# Side-chain swaps in a minibinder against a TetR family regulator

The target is a transcriptional regulator of the TetR family, and the starting design is a three-helix minibinder of 63 residues.

Target sequence: MGHREDLLEGAKRCLLDKGFVRTTARDIVKESGTNLASIGYHYGSKDKLLAEAYVSLVEGLSDDFTPAAGTAGATEPGSLDRFQEVWSNIIDTMQQPDSLWRLSMEIVAMGDQLPTVRDHLAEAQREAGRGIIPLFLGGREEDVPEDDVDTVGQFYNALMTGLICQHVFDPTTAPTAQQLTEGFRRVIAASKP

Starting binder: SNSIKILKDLLGLAVLAEMNKDDDEIYERIKKIMEKYKDNSDDPFIKRKASKILDFLKEIKGN

In silico complex, binder last:
């Protein structure tokens, strides 16, 4: 239990509290009970320490979760009840105090400025949309038409991004799954060919 | 639902691997995490995405 471990644990707490951009070396030193020289000595830089801390946070995550498409609750695939159920489950994870949603979103946004990463992030984002579709509409990911990936998948991705921002910035006024679903229903009802 | 959260976390790791591509220690830890998810996750969606990220990791290390 030396300064290296104390620094790592302090950096992890700082990341969860303030994120990458706002965490300073002084924050880490205060949180860890160490000193500025220790960061350089053990990790080389604040940025490397924060990278190691993020890696450690993800290493500690459980992968115990419900299997993907076709195993959702009793709601009918494609229904508004399914829409609400899926978003309710997703929103619940955004409200967990130890959730990495803000932190991971911050890092992914940073990657947009790196050309090689940006291309892979765009593909990964499109594939995330492909993976989400069965949660709402049923079926298997490999059977999703490309047209749906580019429309329905992107629609879900946009909603996801918006919900994260709303829940991060103002959780007391962010929409519930019920409000989101009623909004969606009203937009559809107002739409005419 | 937790699958989408986990994917964001894994994508964050992929970004960090690129940002620290000259650091073998960070790279190997990230690779090991991806292998863990590829091999052991109960979620086929997560397994497939981890596998794709492992392919990306090979590319940034110099093909």
């Amino acid at each position: 239990m030396g300064h290296r471990e104390d620094l790592l644990e302090g950096a992890k707490r700082c990341l969860l509290d303030k994120g990458f951009v706002r965490t300073t070396a002084r924050d880490i030193v205060k949180e860890s009970g160490t000193n500025l020289a220790s960061i350089g000595y053990h990790y080389g830089s604040k940025d490397k320490l924060l990278a190691e801390a993020y890696v450690s946070l993800v290493e500690g995550l459980s992968d115990d979760f419900t299997p993907a498409a076709g195993t959702a609750g009793a709601t009918e695939p494609g229904s508004l009840d399914r829409f609400q159920e899926v978003w309710s489950n997703i929103i619940d994870t955004m409200q967990q105090p130890d959730s990495l949603w803000r932190l991971s979103m911050e890092i992914v946004a940073m990657g947009d400025q790196l050309p090689t990463v940006r291309d892979h992030l765009a593909e990964a984002q499109r594939e995330a949309g492909r993976g989400i579709i069965p949660l709402f509409l049923g079926g298997r990911e490999e059977d999703v038409p490309e047209d749906d990936v580019d429309t329905v998948g992107q629609f879900y991705n946009a909603l996801m991004t918006g919900l994260i921002c709303q829940h991060v910035f103002d959780p007391t006024t962010a929409p519930t799954a019920q409000q989101l679903t009623e909004g969606f229903r009203r937009v559809i009802a107002a739409s005419k060919p | 639902s937790n699958s989408i959260k986990i994917l964001k976390d894994l994508l964050g790791l992929a970004v960090l691997a690129e940002m620290n591509k000259d650091d073998d220690e960070i790279y190997e830890r990230i690779k090991k995490i991806m292998e863990k998810y590829k091999d052991n996750s109960d979620d086929p969606f997560i397994k497939r995405k981890a596998s794709k990220i492992l392919d990306f990791l090979k590319e940034i290390k110099g093909n």

Helix 1 of the binder supplies most of the interface, lying along a largely hydrophobic target surface that includes Tyr54, Val58, Trp101 and Ile107. Helix 2 faces the target's acidic Glu52 and Glu59, while helix 3 reaches its His120, Glu127 and Glu141.

All structures and binding effects here are computer predictions, not laboratory measurements. Each design makes one swap in the baseline, meaning the best binder so far.

## 1. Position 12

The first design puts isoleucine in place of Gly12, a helix 1 residue that only grazes the target's Tyr54, Ile107 and Val108. It underperforms the starting design in silico.

Ile12 reaches the target's Phe20, Tyr54, Leu103 and Ile107, but the binder's Asp9 loses its contacts with Leu100 and Ser104. A branched side chain may keep the helix from seating closely. Gly12 stays.

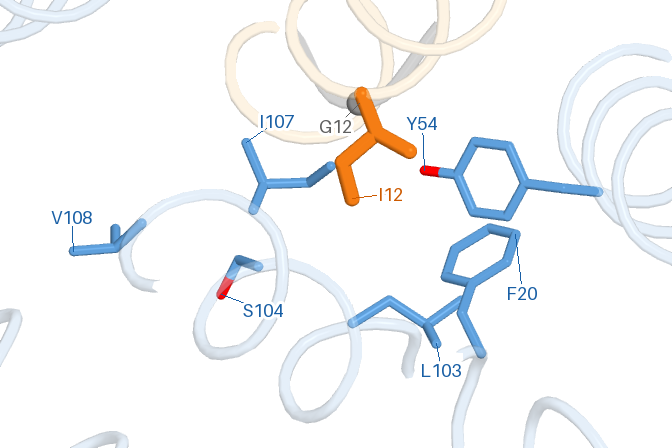
Isoleucine in place of Gly12 near the target's Tyr54 and Ile107, with the old residue gray, the new one orange and target residues blue. Each close-up shows one of several predicted models, with close polar atoms joined by dashes; the description keeps to bonds found in a majority of the models.

## 2. Position 29

Next comes glutamine in place of Arg29, which sits in helix 2, forms salt bridges with the target's Glu52 and Glu59, and rests against Val55. The swap is predicted to be neutral, so the baseline is unchanged.

Gln29 just brushes Glu52 and Val55, while the binder's Glu25 gains a salt bridge to the target's Lys48. The arginine's salt bridges appear dispensable, at least with a polar replacement.

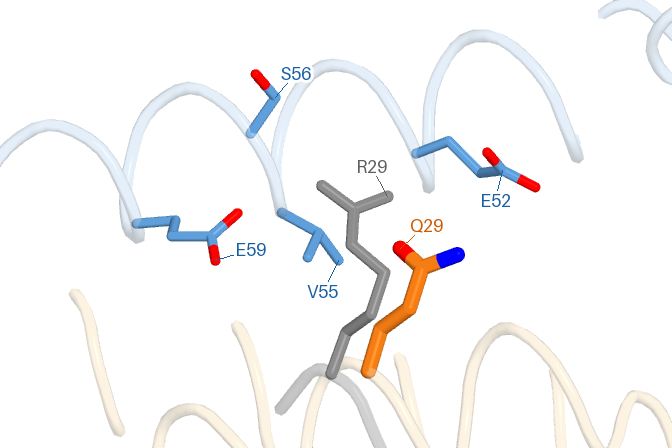
Glutamine in place of Arg29, with the target's Glu52, Val55 and Glu59.

## 3. Position 9

This design has alanine in place of Asp9. The helix 1 aspartate touches the target's Val58 and Leu100, hydrogen bonds to Ser104, and makes a backbone hydrogen bond to Tyr54. Predicted affinity is higher, and Ala9 joins the baseline.

Alanine keeps the Tyr54 bond and the Val58 contact, and the binder's Lys5 gains a hydrogen bond to the target's Gln96. Removing a charge from greasy surroundings probably outweighs losing the Ser104 bond, and alanine also suits a helix.

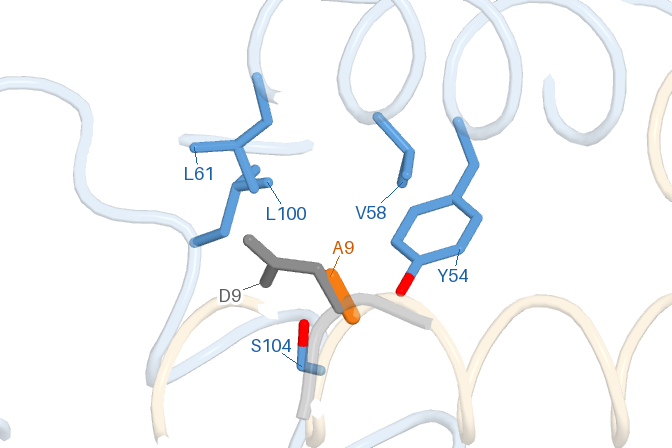
Alanine in place of Asp9, with the target's Tyr54, Val58, Leu100 and Ser104.

## 4. Position 10

Here we have glycine in place of Leu10, a helix 1 residue in only slight contact with the target's Val58. The swap is expected to reduce affinity sharply and is dropped.

Gly10 has no lasting target contact, and the binder's Glu25 and Lys52 lose salt bridges. Leucine probably supports the binder's own fold, whereas glycine removes that packing and loosens the helix.

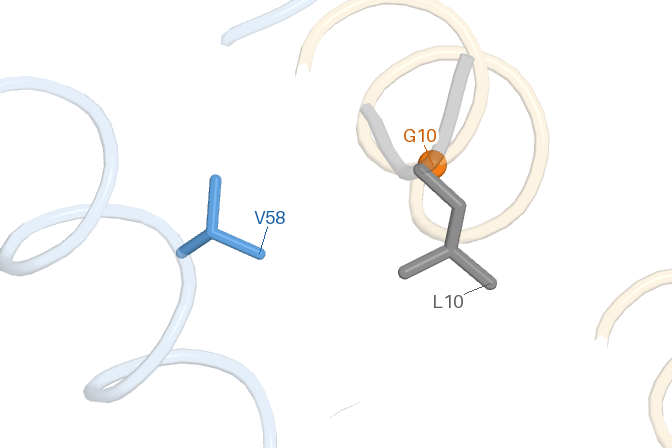
Glycine in place of Leu10, with the target's Val58.

## 5. Position 37

Now consider histidine in place of Tyr37, in helix 2. The tyrosine lies against Ser62 and Phe65 in a target loop and hydrogen bonds to the Ser62 backbone. Predicted affinity is essentially unchanged, and tyrosine stays.

His37 makes no persistent contact with the target, which suggests that the tyrosine's hold on this loop contributes little overall.

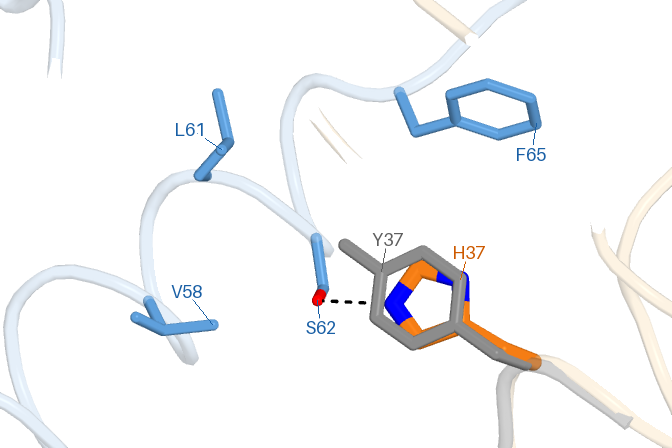
Histidine in place of Tyr37, with the target's Ser62 and Phe65.

## 6. Position 29

This swap puts phenylalanine in place of Arg29, the partner of the target's Glu52, Val55 and Glu59. The design underperforms badly in silico and is set aside.

Phe29 retains only the Val55 contact. Glutamine gave up the same salt bridges harmlessly, so the likelier problem is a rigid, nonpolar ring beside two carboxylates.

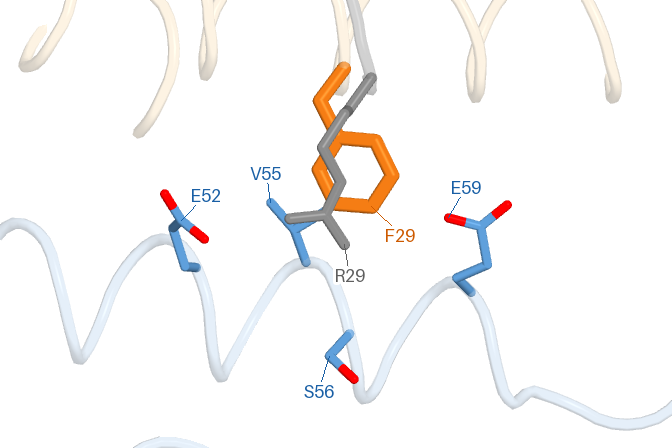
Phenylalanine in place of Arg29, with the target's Glu52, Val55 and Glu59.

## 7. Position 13

Next is methionine in place of Leu13, which nestles against the target's Tyr54, Val55 and Val58 from helix 1. Predicted affinity is much lower, so leucine remains.

Met13 touches the same residues, so its own contacts do not explain the drop. Farther away, the binder's Leu7 loses the target's Ala128, and its Lys49 loses some hold on Glu127. Perhaps leucine's compact branched shape seats the binder better.

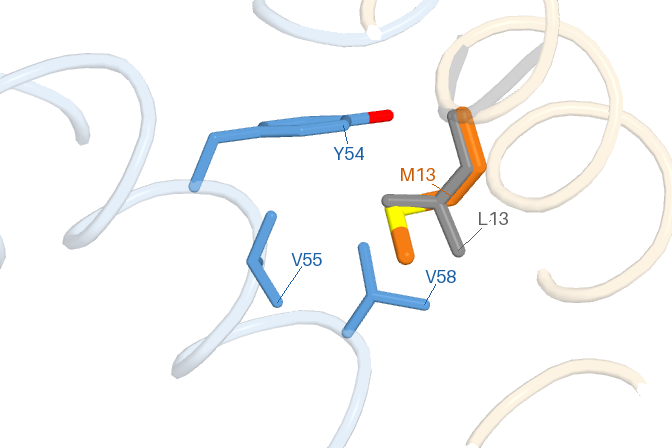
Methionine in place of Leu13, with the target's Tyr54, Val55 and Val58.

## 8. Position 37

This design carries arginine in place of Tyr37, whose partners are the target's Ser62 and Phe65. It outperforms the baseline in silico and takes over that role.

Arg37 hydrogen bonds to the backbone of the target's Leu61. Elsewhere, the binder's Lys8 bonds to Gln125 and its Pro44 meets Phe65. A long hydrogen bond donor plausibly suits the loop's backbone carbonyls, and its positive charge complements the nearby acidic residues.

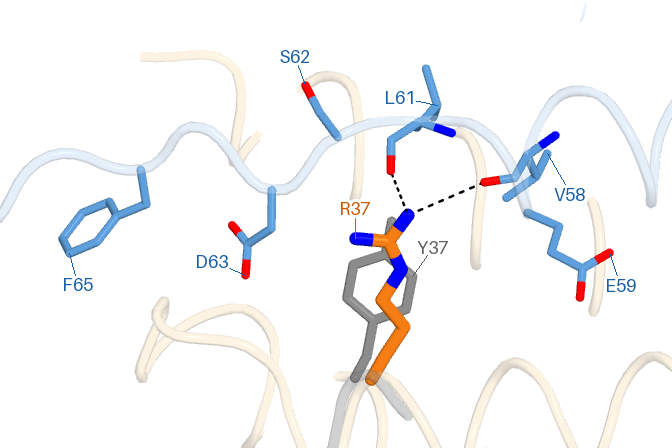
Arginine in place of Tyr37, with the target's Leu61, Ser62, Asp63 and Phe65.

## 9. Position 45

In helix 3, asparagine goes in place of Phe45, whose ring covers the target's Ala128 and Gly131. The swap is predicted to be deleterious and is not kept.

Asn45 only skims Gly131 and Glu141, and the binder's Leu7 also loses Ala128. These small target residues leave a flat patch that a large hydrophobic side chain probably covers better.

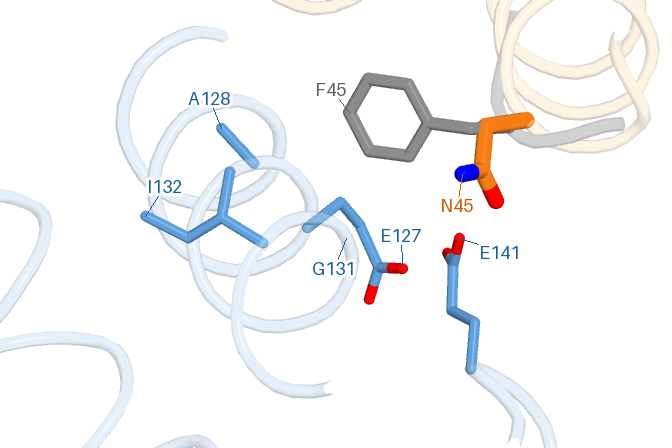
Asparagine in place of Phe45, with the target's Ala128, Gly131 and Glu141.

## 10. Position 37

Here the swap is leucine in place of Arg37, which hydrogen bonds to the target's Leu61 backbone. Affinity is expected to fall steeply, and arginine stays.

Leu37 touches the target's Phe65 but cannot donate a side-chain hydrogen bond. Tyrosine, histidine and arginine all carry polar groups, so a purely hydrophobic residue seems ill suited to this acidic loop.

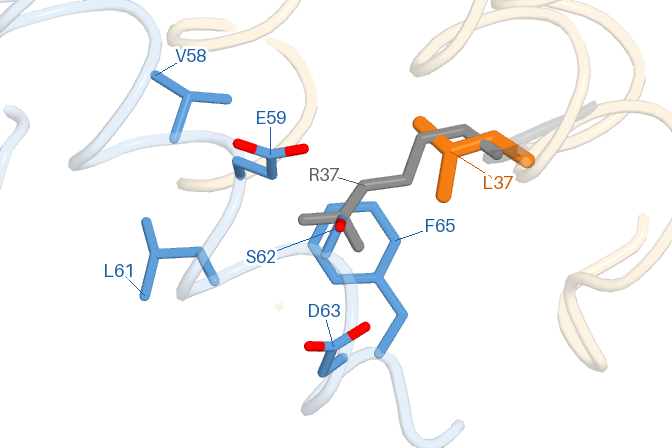
Leucine in place of Arg37, with the target's Leu61, Asp63 and Phe65.

## 11. Position 25

This design uses asparagine in place of Glu25. The helix 2 glutamate forms a salt bridge with the target's Lys48 but also sits near the like charge of Glu52. In silico the result is about level with the baseline, which stands.

Asn25 hydrogen bonds to Glu52. Losing an attraction and relieving a repulsion may roughly cancel.

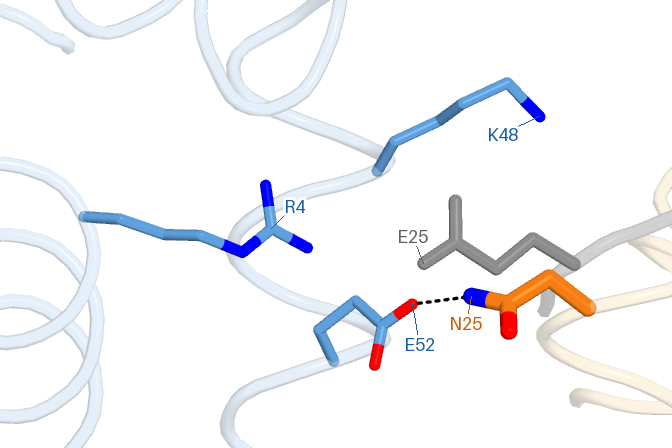
Asparagine in place of Glu25, with the target's Lys48 and Glu52.

## 12. Position 43

Next comes phenylalanine in place of Asp43, which leans on the target's Phe65 from the loop before helix 3. The design underperforms in silico and is discarded.

Phe43 makes only glancing contact with the target's Thr66, and the binder's Pro44 loses Phe65. Aspartate often caps the start of a helix, so the swap may disturb local structure.

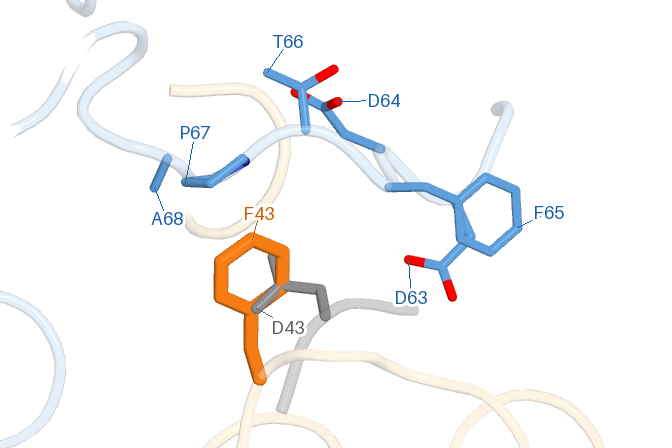
Phenylalanine in place of Asp43, with the target's Phe65 and Thr66.

## 13. Position 5

Early in helix 1, glycine goes in place of Lys5, which hydrogen bonds to the target's Gln96 and lies across Trp101. The swap is expected to enhance affinity, and Gly5 enters the baseline.

Glycine hardly reaches Trp101, but the binder's Asn2, Met19 and Ile26 gain contacts with the target's Thr93, Leu114 and Glu52, respectively. Removing the long side chain may let the binder settle more comfortably, though the local contacts alone do not account for the gain.

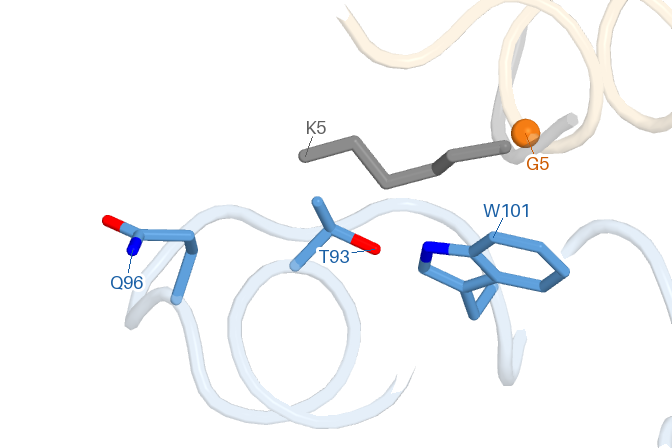
Glycine in place of Lys5, with the target's Thr93, Gln96 and Trp101.

## 14. Position 29

This time it is methionine in place of Arg29, again facing the target's Glu52, Val55 and Glu59. Predicted affinity is lower, so arginine is retained.

Met29 rests against Glu52 and Val55 without salt bridges, and the neighboring binder residue Ile26 loses contacts. Taken with the glutamine and phenylalanine results, this suggests that polarity matters here more than charge itself.

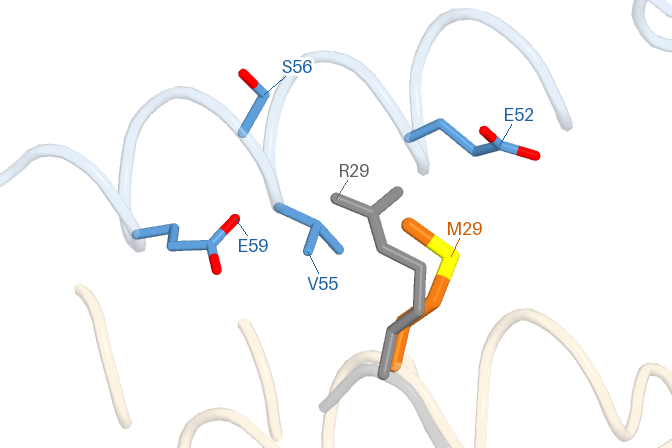
Methionine in place of Arg29, with the target's Glu52, Val55 and Glu59.

## 15. Position 11

Now take glutamine in place of Leu11, a helix 1 residue touching the target's Ala124. The swap is predicted to be beneficial and is carried forward.

Gln11 hydrogen bonds to the target's His120. The binder's Val15 gains contacts with Val108 and Val117 while losing Gly111. A polar bond and a small repacking along the helix probably offer more than the leucine did.

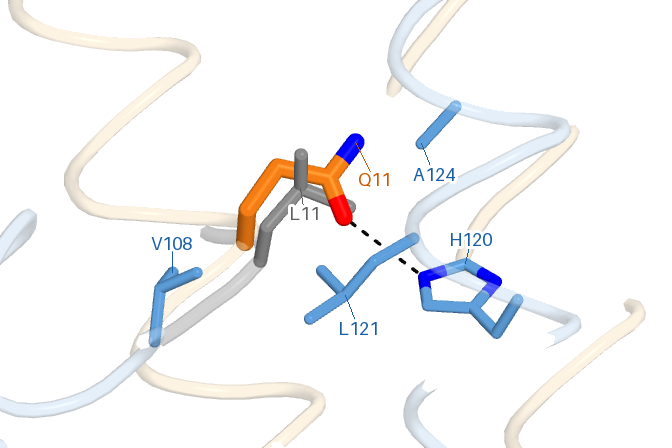
Glutamine in place of Leu11, with the target's His120 and Ala124.

## 16. Position 4

This design has asparagine in place of Ile4, which sits in helix 1 among the target's Ile90, Trp101, Ile132 and Met160. It is expected to reduce affinity, and isoleucine stays.

Asn4 still touches Trp101 and Met160 but loses both isoleucines. An amide likely pays to shed its water in this hydrophobic pocket and finds little in return.

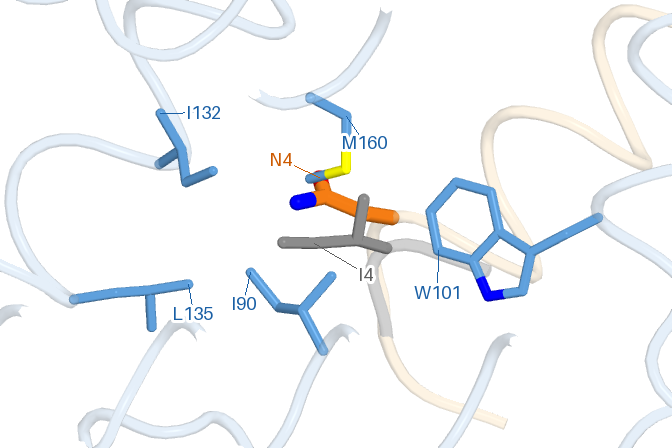
Asparagine in place of Ile4, with the target's Ile90, Trp101, Ile132 and Met160.

## 17. Position 14

Here methionine goes in place of Ala14, a helix 1 residue that lightly touches the target's His120. The design underperforms in silico and is not adopted.

Met14 reaches His120 and Leu121, but the binder's Leu7 loses the target's Ala128 and its Val15 loses Val108. The extra bulk may nudge the helix away from its better seating.

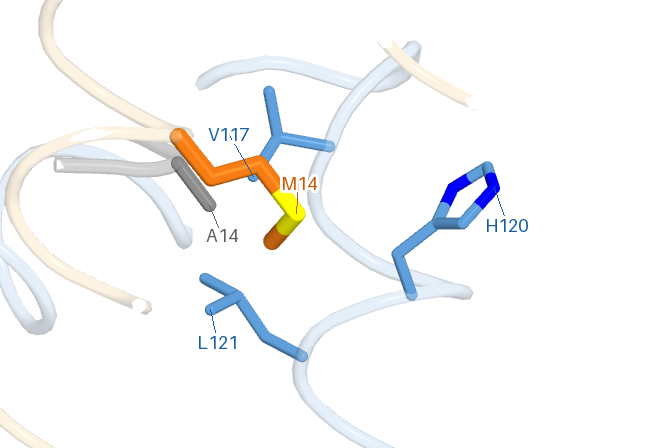
Methionine in place of Ala14, with the target's His120 and Leu121.

## The best design and what the target favors

The best binder is design 15, which combines Gly5, Ala9, Gln11 and Arg37. It far outperforms the starting design in silico, and its interface is predicted with confidence.

Final binder: SNSIGILKALQGLAVLAEMNKDDDEIYERIKKIMEKRKDNSDDPFIKRKASKILDFLKEIKGN

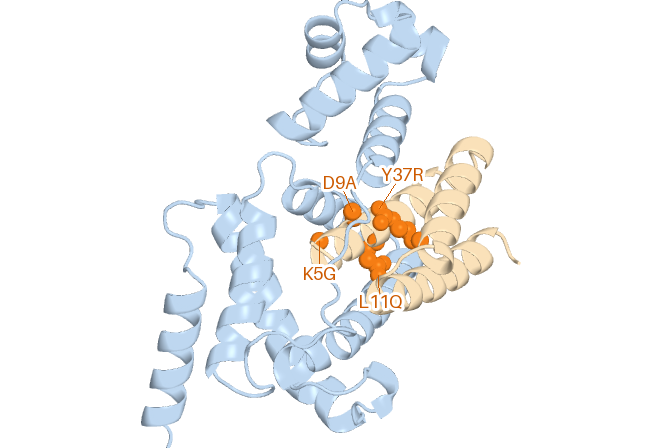
The final complex, with the target pale blue, the binder pale orange and the changed side chains as orange spheres.

The predictions favor a binder anchored by hydrophobic side chains: Ile4 in the pocket by the target's Trp101, Leu13 against Tyr54, Val55 and Val58, and Phe45 over Gly131 and Ile132. The binder's Val15 and Leu16 extend this surface, though neither was varied. Leu10 is worth keeping, probably for the fold. Small residues are favored at binder positions 5, 9, 12 and 14.

Around that core, the predictions favor polar groups: Gln11 for the target's His120, arginine or glutamine at binder position 29, and Arg37, which in the final model bonds to the target's Leu61 backbone and forms a salt bridge with Asp63. They argue against a buried acid at binder position 9, small polar replacements for the anchors, methionine at 13, nonpolar residues at 29 or 37, and added bulk at 12, 14 or 43.